# Varying a minibinder against the peroxide-responsive repressor PerR

An exposed phenylalanine sat at the heart of this site on PerR, a bacterial peroxide-responsive repressor, with other aromatic rings beside it and charged side chains around the rim.

Target sequence: MIIKMERITVVELQQMGLKVTPQREALLKLLNGNETHPSAEDLYHKLLRRFPRISFATVYNTLSKLAEAGKIQELDIDPQRKRFDPFTAPHHHFYCKVCRRVFNVGDDVSPSGAENLLNATDVNGHRVDTVHVNLRGVCKDCKDSDEAGKWQQ

Starting 94-residue binder: DEDDEEVEFDFDPEMYEDPELARQFRRFDQILVKMVRILIKVEDGEFDPERDLRRFRRLHRKFEELIEEMKPKHRKFMRRFLNWVHEKFEEALQ

Computed backbone of the complex, before any changes:
């Protein structure tokens, strides 16, 4: 059974004060249901094929405003560039150092004690409102290759 | 629609109060667009190696010159995209 993800519509664009354009509608289509955790560059690259005059600024600005509005999530798991996730419900991510893909990790994979930090009122004097678990390593596809041995150290 | 006269430049809020920075980011966007267009030609097998590689190298030099004009915080931002274009270009030539 496939759980349907929340869709971002042109209503969100209007509520953020953004002009509804074919370019921005196409960006929303690329985001909705996208599990690949694309970067702004990746999305821009795809959009430029259909819209030869689209600016990178348009893509970057739209993504930034969607993230500020909580309609998509910015991920800081990739050391080279920001990734975006249209699935905003709390969940975890895994980054492969070899292929640089980002994967969703199920809710049942949680470090011991991570749940205890959520809503904790005093962690070294701080109140914790959110907890994000980012895993980094070598994915199953890459660890079955010769490249996996290079990460033992 | 083919009207791109009013482009939204909002890479950095400082652009609204610094006309030179705004011009620099506009030029950044223009160079990046042209480089990615060449990348797409390479990926589609439609590029002319002599003409398009010469154009790509010229755009690369212009991009490097622009980066050197920027304040340090903006250099890192722009260099990230230049690196991305090169990664994709090398990938497409394989």

All structures and outcomes described here were computed, and none was measured in an experiment.

The binder's second helix lay across PerR's Phe56, Tyr44, His45 and Leu48, while its fourth helix reached the target's Glu41 and Arg81. Each candidate was compared with the parent sequence, meaning the best design up to that point. Below, residues belong to the binder unless assigned to the target.

## E2D and E43M

Glu2, in the opening loop, had no lasting contact. Glu43, on helix 2, hydrogen-bonded to target His45 and formed a salt bridge with target Arg49.

Benchmarked against the parent sequence, this candidate ranked far lower for predicted binding and was dropped. No reliable complex emerged. Methionine cannot replace a carboxylate's polar bonds, making E43M the likelier cause.

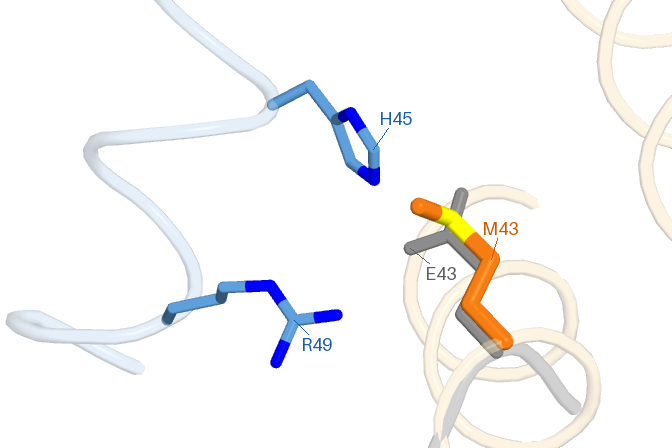
E43M beside target His45 and Arg49, with the old side chain gray, the new one orange and target residues blue. Here and below, any dashes link polar atoms that lie close in one sampled model; a bond that most other predictions lack is treated as absent in the text.

## E2W and I40P

Glu2 lacked a steady partner, whereas Ile40, on helix 2, rested against target His45, Leu48 and Arg49.

I'd call this pair a heavy loser for predicted binding, and it was discarded. The binder could not be placed with confidence. Proline lacks the backbone hydrogen-bond donor a helix needs, so it probably distorted this central stretch.

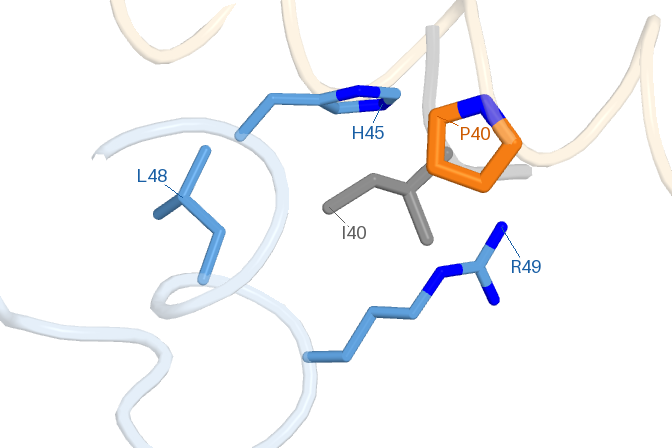
I40P with target His45, Leu48 and Arg49.

## V7E and W84Y

Loop residue Val7 grazed target Ser55. Trp84, on helix 4, lay against target Glu41, His45 and Arg81.

In this binder, the changes boosted predicted binding, and both entered the parent sequence. Tyr84 pressed against target Glu41, Asp42 and Arg81 and hydrogen-bonded to target Asp42 and His45. Glu7 found no steady partner, and Phe11 lost contact with target Phe56 and Ala57. The hydroxyl may have suited this polar patch, though neither change was tested alone.

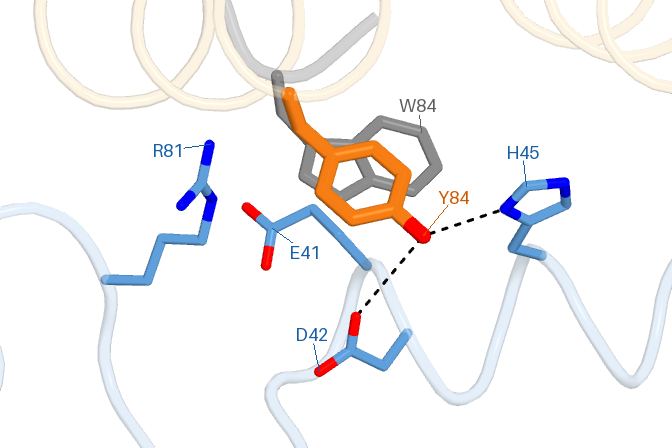
W84Y among target Glu41, Asp42, His45 and Arg81.

## E8G and D10T

In the opening loop, Glu8 brushed target Arg53, and Asp10 made backbone hydrogen bonds with target Arg53 and Thr58.

The modelled complex bound far less tightly than that of the parent sequence, which was retained. Its geometry was too uncertain to read. Flexible glycine and branched threonine may have altered the loop's preferred shape.

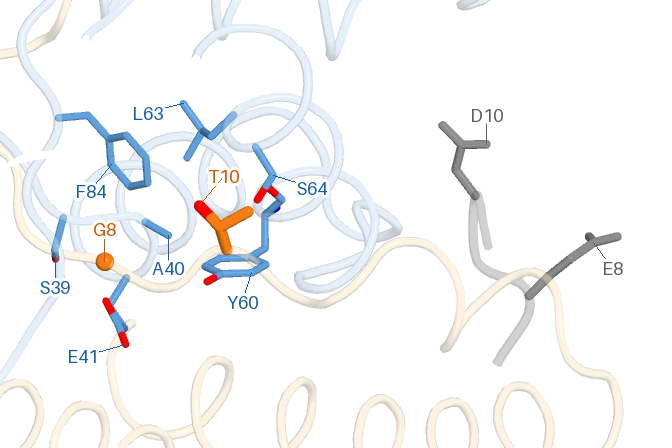
E8G and D10T laid onto the earlier pose, with target residues including Glu41, Tyr60 and Ser64.

## M15W and E87T

Met15, on helix 1, touched target Asn61. Glu87, on helix 4, formed salt bridges with target Arg81 and Arg100.

Against the parent sequence, this candidate ranked far lower for predicted binding and was set aside. It gave no trustworthy pose. Short, neutral threonine could not replace those salt bridges, although bulky tryptophan may also have interfered.

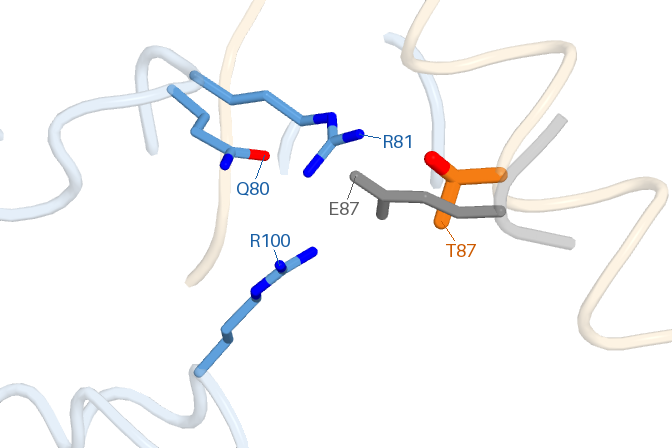
E87T laid onto the earlier pose, with target Gln80, Arg81 and Arg100.

## Y16K and R80Q

Tyr16, on helix 1, only skimmed target Ala57. Arg80, on helix 4, leaned on the target's Gln80.

I'd call this pair a big winner for predicted binding, and both changes were carried forward. Lys16 had no stable contact, and the binder's new Gln80 still met the target's Gln80. These contacts did not explain the gain. One possibility is that removing a positive charge near target Arg81 eased repulsion.

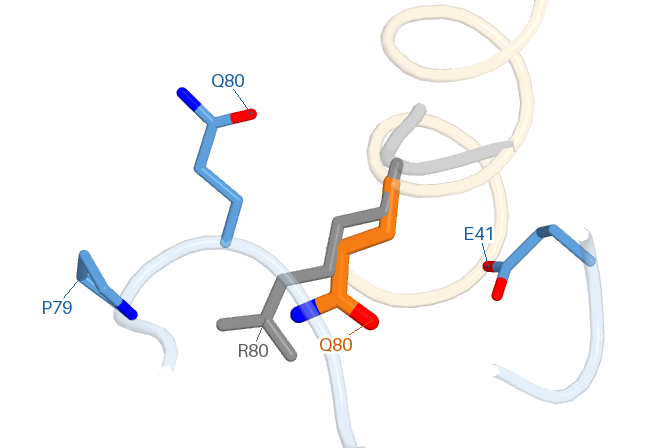
R80Q with target Glu41, Pro79 and Gln80.

## R37E and E43P

On helix 2, Arg37 hydrogen-bonded to the backbone of target Pro52, while Glu43 held target His45 and Arg49.

These changes sharply reduced predicted binding and were not kept. No dependable arrangement was found. Glutamate cannot donate a hydrogen bond to a backbone carbonyl, and proline removed the acid at 43 while probably straining the helix.

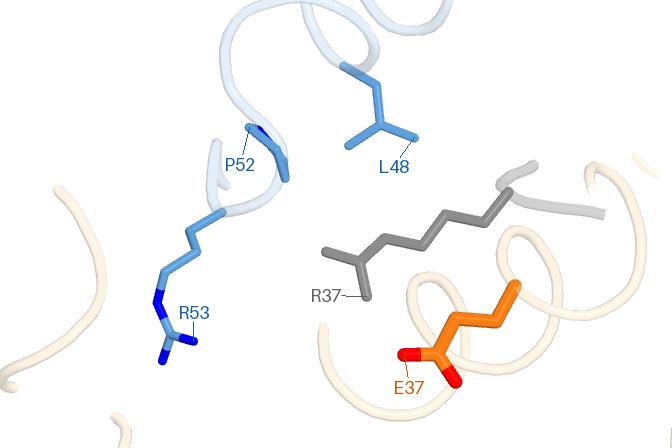
R37E with target Leu48, Pro52 and Arg53.

## E5Q and I40L

Loop residue Glu5 lightly touched target Arg24, and Ile40 sat against target His45, Leu48 and Arg49.

The candidate was predicted to bind about as tightly as the parent sequence, which stayed. Gln5 met target Arg53, and Leu40 kept target Leu48 and Arg49. Target His45 lost contact with binder positions 36 and 40 but gained it with binder Lys88. A similarly sized, helix-friendly hydrocarbon thus seemed acceptable at 40.

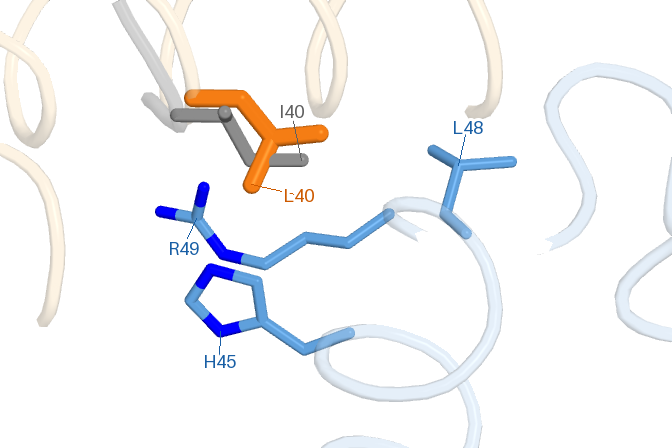
I40L with target His45, Leu48 and Arg49.

## Q80R and F81D

On helix 4, the binder's Gln80 touched the target's Gln80, and Phe81 nestled against target Glu41, Tyr44 and Phe56.

Compared with the parent sequence, this candidate ranked far lower for predicted binding and was rejected. Its placement was unreliable. Aspartate presumably fitted poorly beside an acid and two aromatic rings, and restoring Arg80 may have added to the cost.

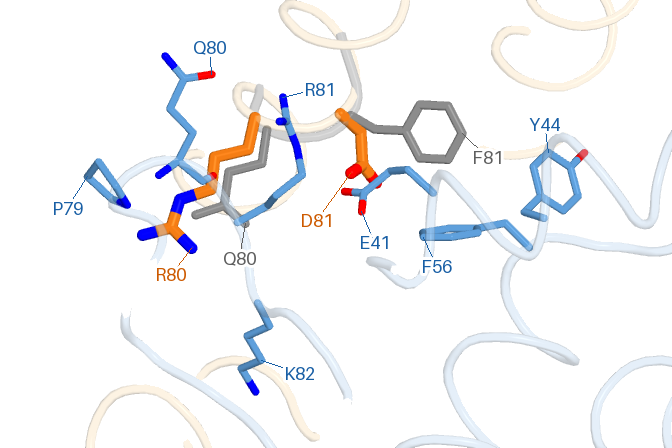
Q80R and F81D laid onto the earlier pose, with target residues including Glu41, Tyr44, Phe56 and Gln80.

## D10N and Q80K

Asp10 now made a backbone hydrogen bond with target Asn61, and the binder's Gln80 lay against its namesake on the target.

I'd call this pair a loser for predicted binding by a wide margin, so the parent sequence stood. Asn10 had no steady contact, while Lys80 still touched target Gln80. Phe81 lost target Tyr44, and Asp4 gained a salt bridge to target Arg24. Positive charge at 80 again looked unfavorable, but the lost loop contact could also have mattered.

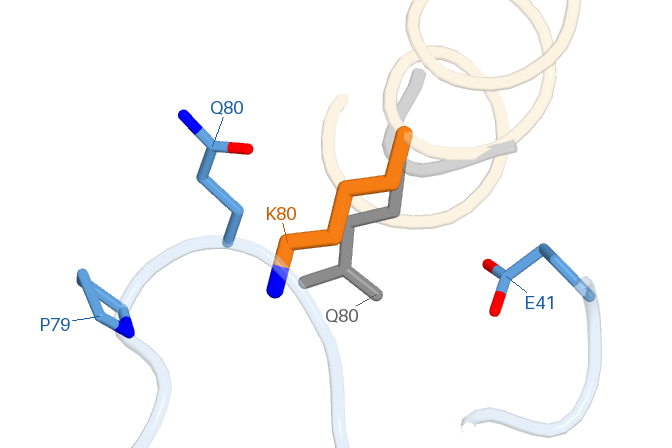
Q80K with target Glu41, Pro79 and Gln80.

## D3Y and E6L

Near the chain's start, Asp3 grazed target Lys19 and Glu6 rested on it.

In this binder, the changes left predicted binding about the same and were not adopted. Tyr3 brushed target Arg53, Leu6 had no lasting partner, and Glu7 gained bonds to target Arg24 and Thr58. The loop apparently could trade one set of contacts for another.

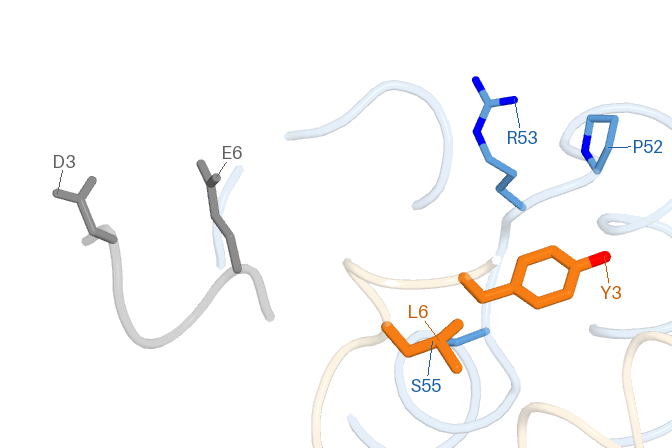
D3Y and E6L with target Pro52, Arg53 and Ser55, the old binder laid onto the new pose.

## R37V and K88E

Arg37 bonded to the backbone of target Pro52. Lys88, on helix 4, just reached target Asp42 and His45.

The modelled complex bound less tightly than that of the parent sequence, and the pair was dropped. Val37 only skimmed target Leu48, as Glu88 did target His45, while Phe81 shifted from target Tyr44 to target Tyr60. The missing hydrogen bond, or a new acid near target Asp42, could explain the decline.

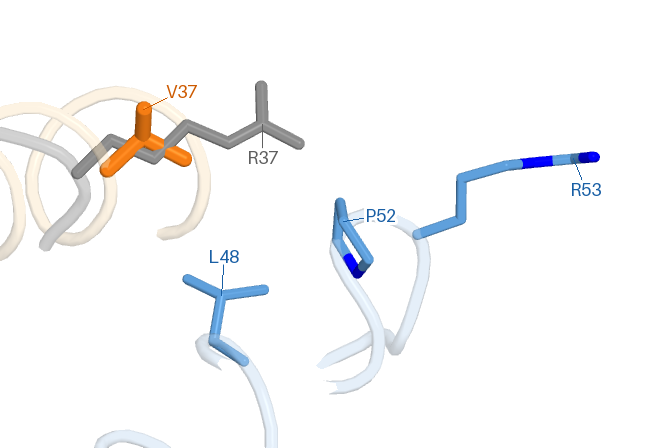
R37V with target Leu48, Pro52 and Arg53.

## D29E and F81I

Asp29, on helix 2, touched target Ser55 and hydrogen-bonded to the backbone of target Phe56. Phe81 contacted target Glu41, Tyr44 and Phe56.

Benchmarked against the parent sequence, this candidate ranked higher for predicted binding and replaced it. Glu29 lay against target Ser55 and Phe56 and bonded to the backbones of target Phe56 and Ala57. Ile81 kept target Glu41 and Phe56, while Glu5 and Glu7 gained salt bridges to target Arg53 and Arg24, respectively. The longer acid may have better reached the free backbone amides at the start of a target helix, although its effect was not isolated.

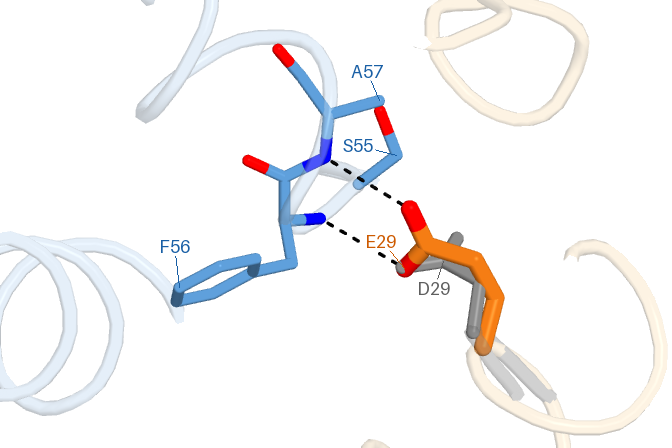
D29E with target Ser55, Phe56 and Ala57.

## F9V and Y84W

Loop residue Phe9 covered target Phe56, Ala57 and Tyr60. Tyr84 touched target Glu41 and Arg81 and bonded to target Asp42 and His45.

I'd call this pair neutral for predicted binding, and the parent sequence remained. Val9 met target Ala57 and Asn61, while Phe11 moved onto target Phe56 and Ala57, perhaps compensating for the lost ring. Trp84 lay against target Glu41, His45 and Arg81 and bonded to target Asp42, suggesting either ring could serve in this setting.

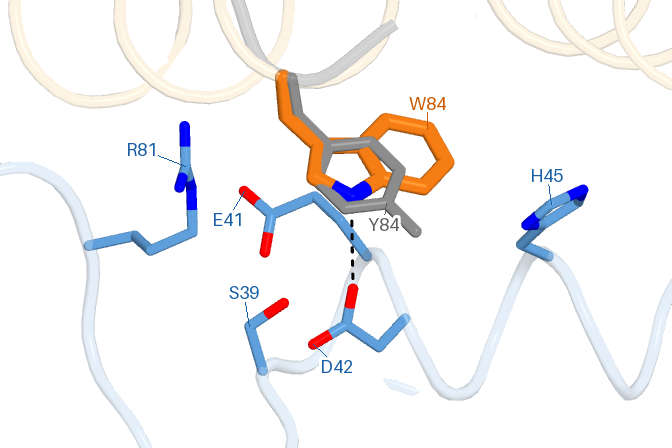
Y84W with target Ser39, Glu41, Asp42, His45 and Arg81.

## E8S and F9Y

Glu8 made a backbone hydrogen bond with target Asn61, and Phe9 lay over target Phe56, Ala57 and Tyr60.

These changes did not appreciably alter predicted binding and were left out. Both positions kept their contacts, Tyr9 added a bond to the backbone of target Ala57, and Glu6 met target Thr58. Glu5 and Glu7 lost their salt bridges, possibly offsetting those gains.

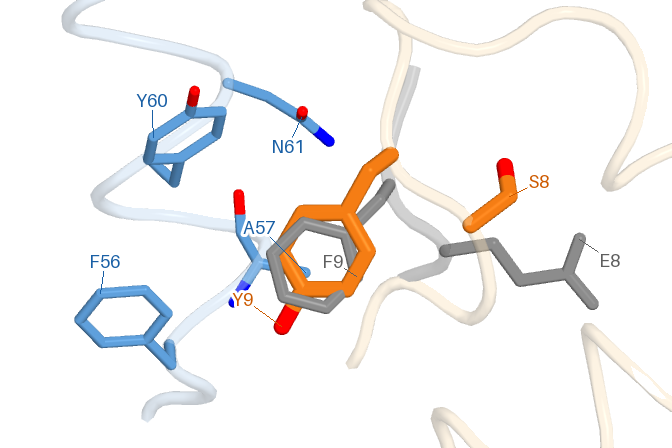
E8S and F9Y with target Phe56, Ala57, Tyr60 and Asn61.

## V7E, Y16K, D29E, R80Q, F81I and W84Y together

The best design carried these six changes and ranked far above the start for predicted binding.

Final sequence: DEDDEEEEFDFDPEMKEDPELARQFRRFEQILVKMVRILIKVEDGEFDPERDLRRFRRLHRKFEELIEEMKPKHRKFMRQILNYVHEKFEEALQ

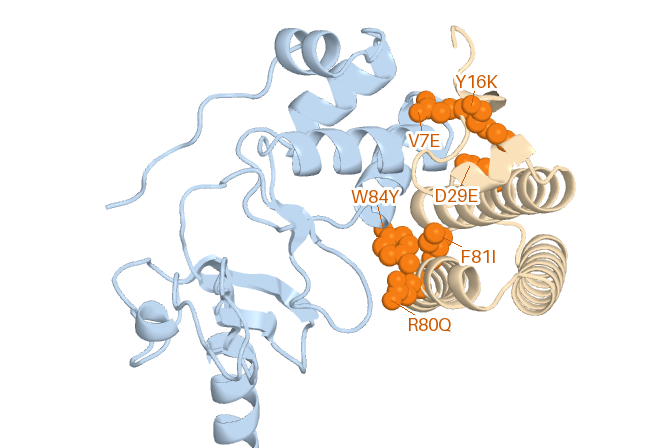
The final complex, with the target pale blue, the binder pale orange and side chains that differ from the start as orange spheres.

The predictions favored a hydrophobic center, with Leu32, Val36, Ile40, Phe77 and Ile81 covering the patch around target Tyr44, Leu48 and Phe56. Leucine also served at 40, and phenylalanine at 81. Around this center they favored polar partners: Glu29 and Arg37 for the target's backbone, Glu43, Asp44 and Glu87 for its arginines, neutral glutamine at 80, and a hydrogen-bonding aromatic ring at 84.

Because changes came in pairs, these preferences remain inferences. Much of the opening loop tolerated variation, but candidates that replaced Asp10 fared badly. The predictions also argued against proline in helix 2, positive charge at 80, an acid at 81, and giving up the polar anchors at 37, 43 and 87.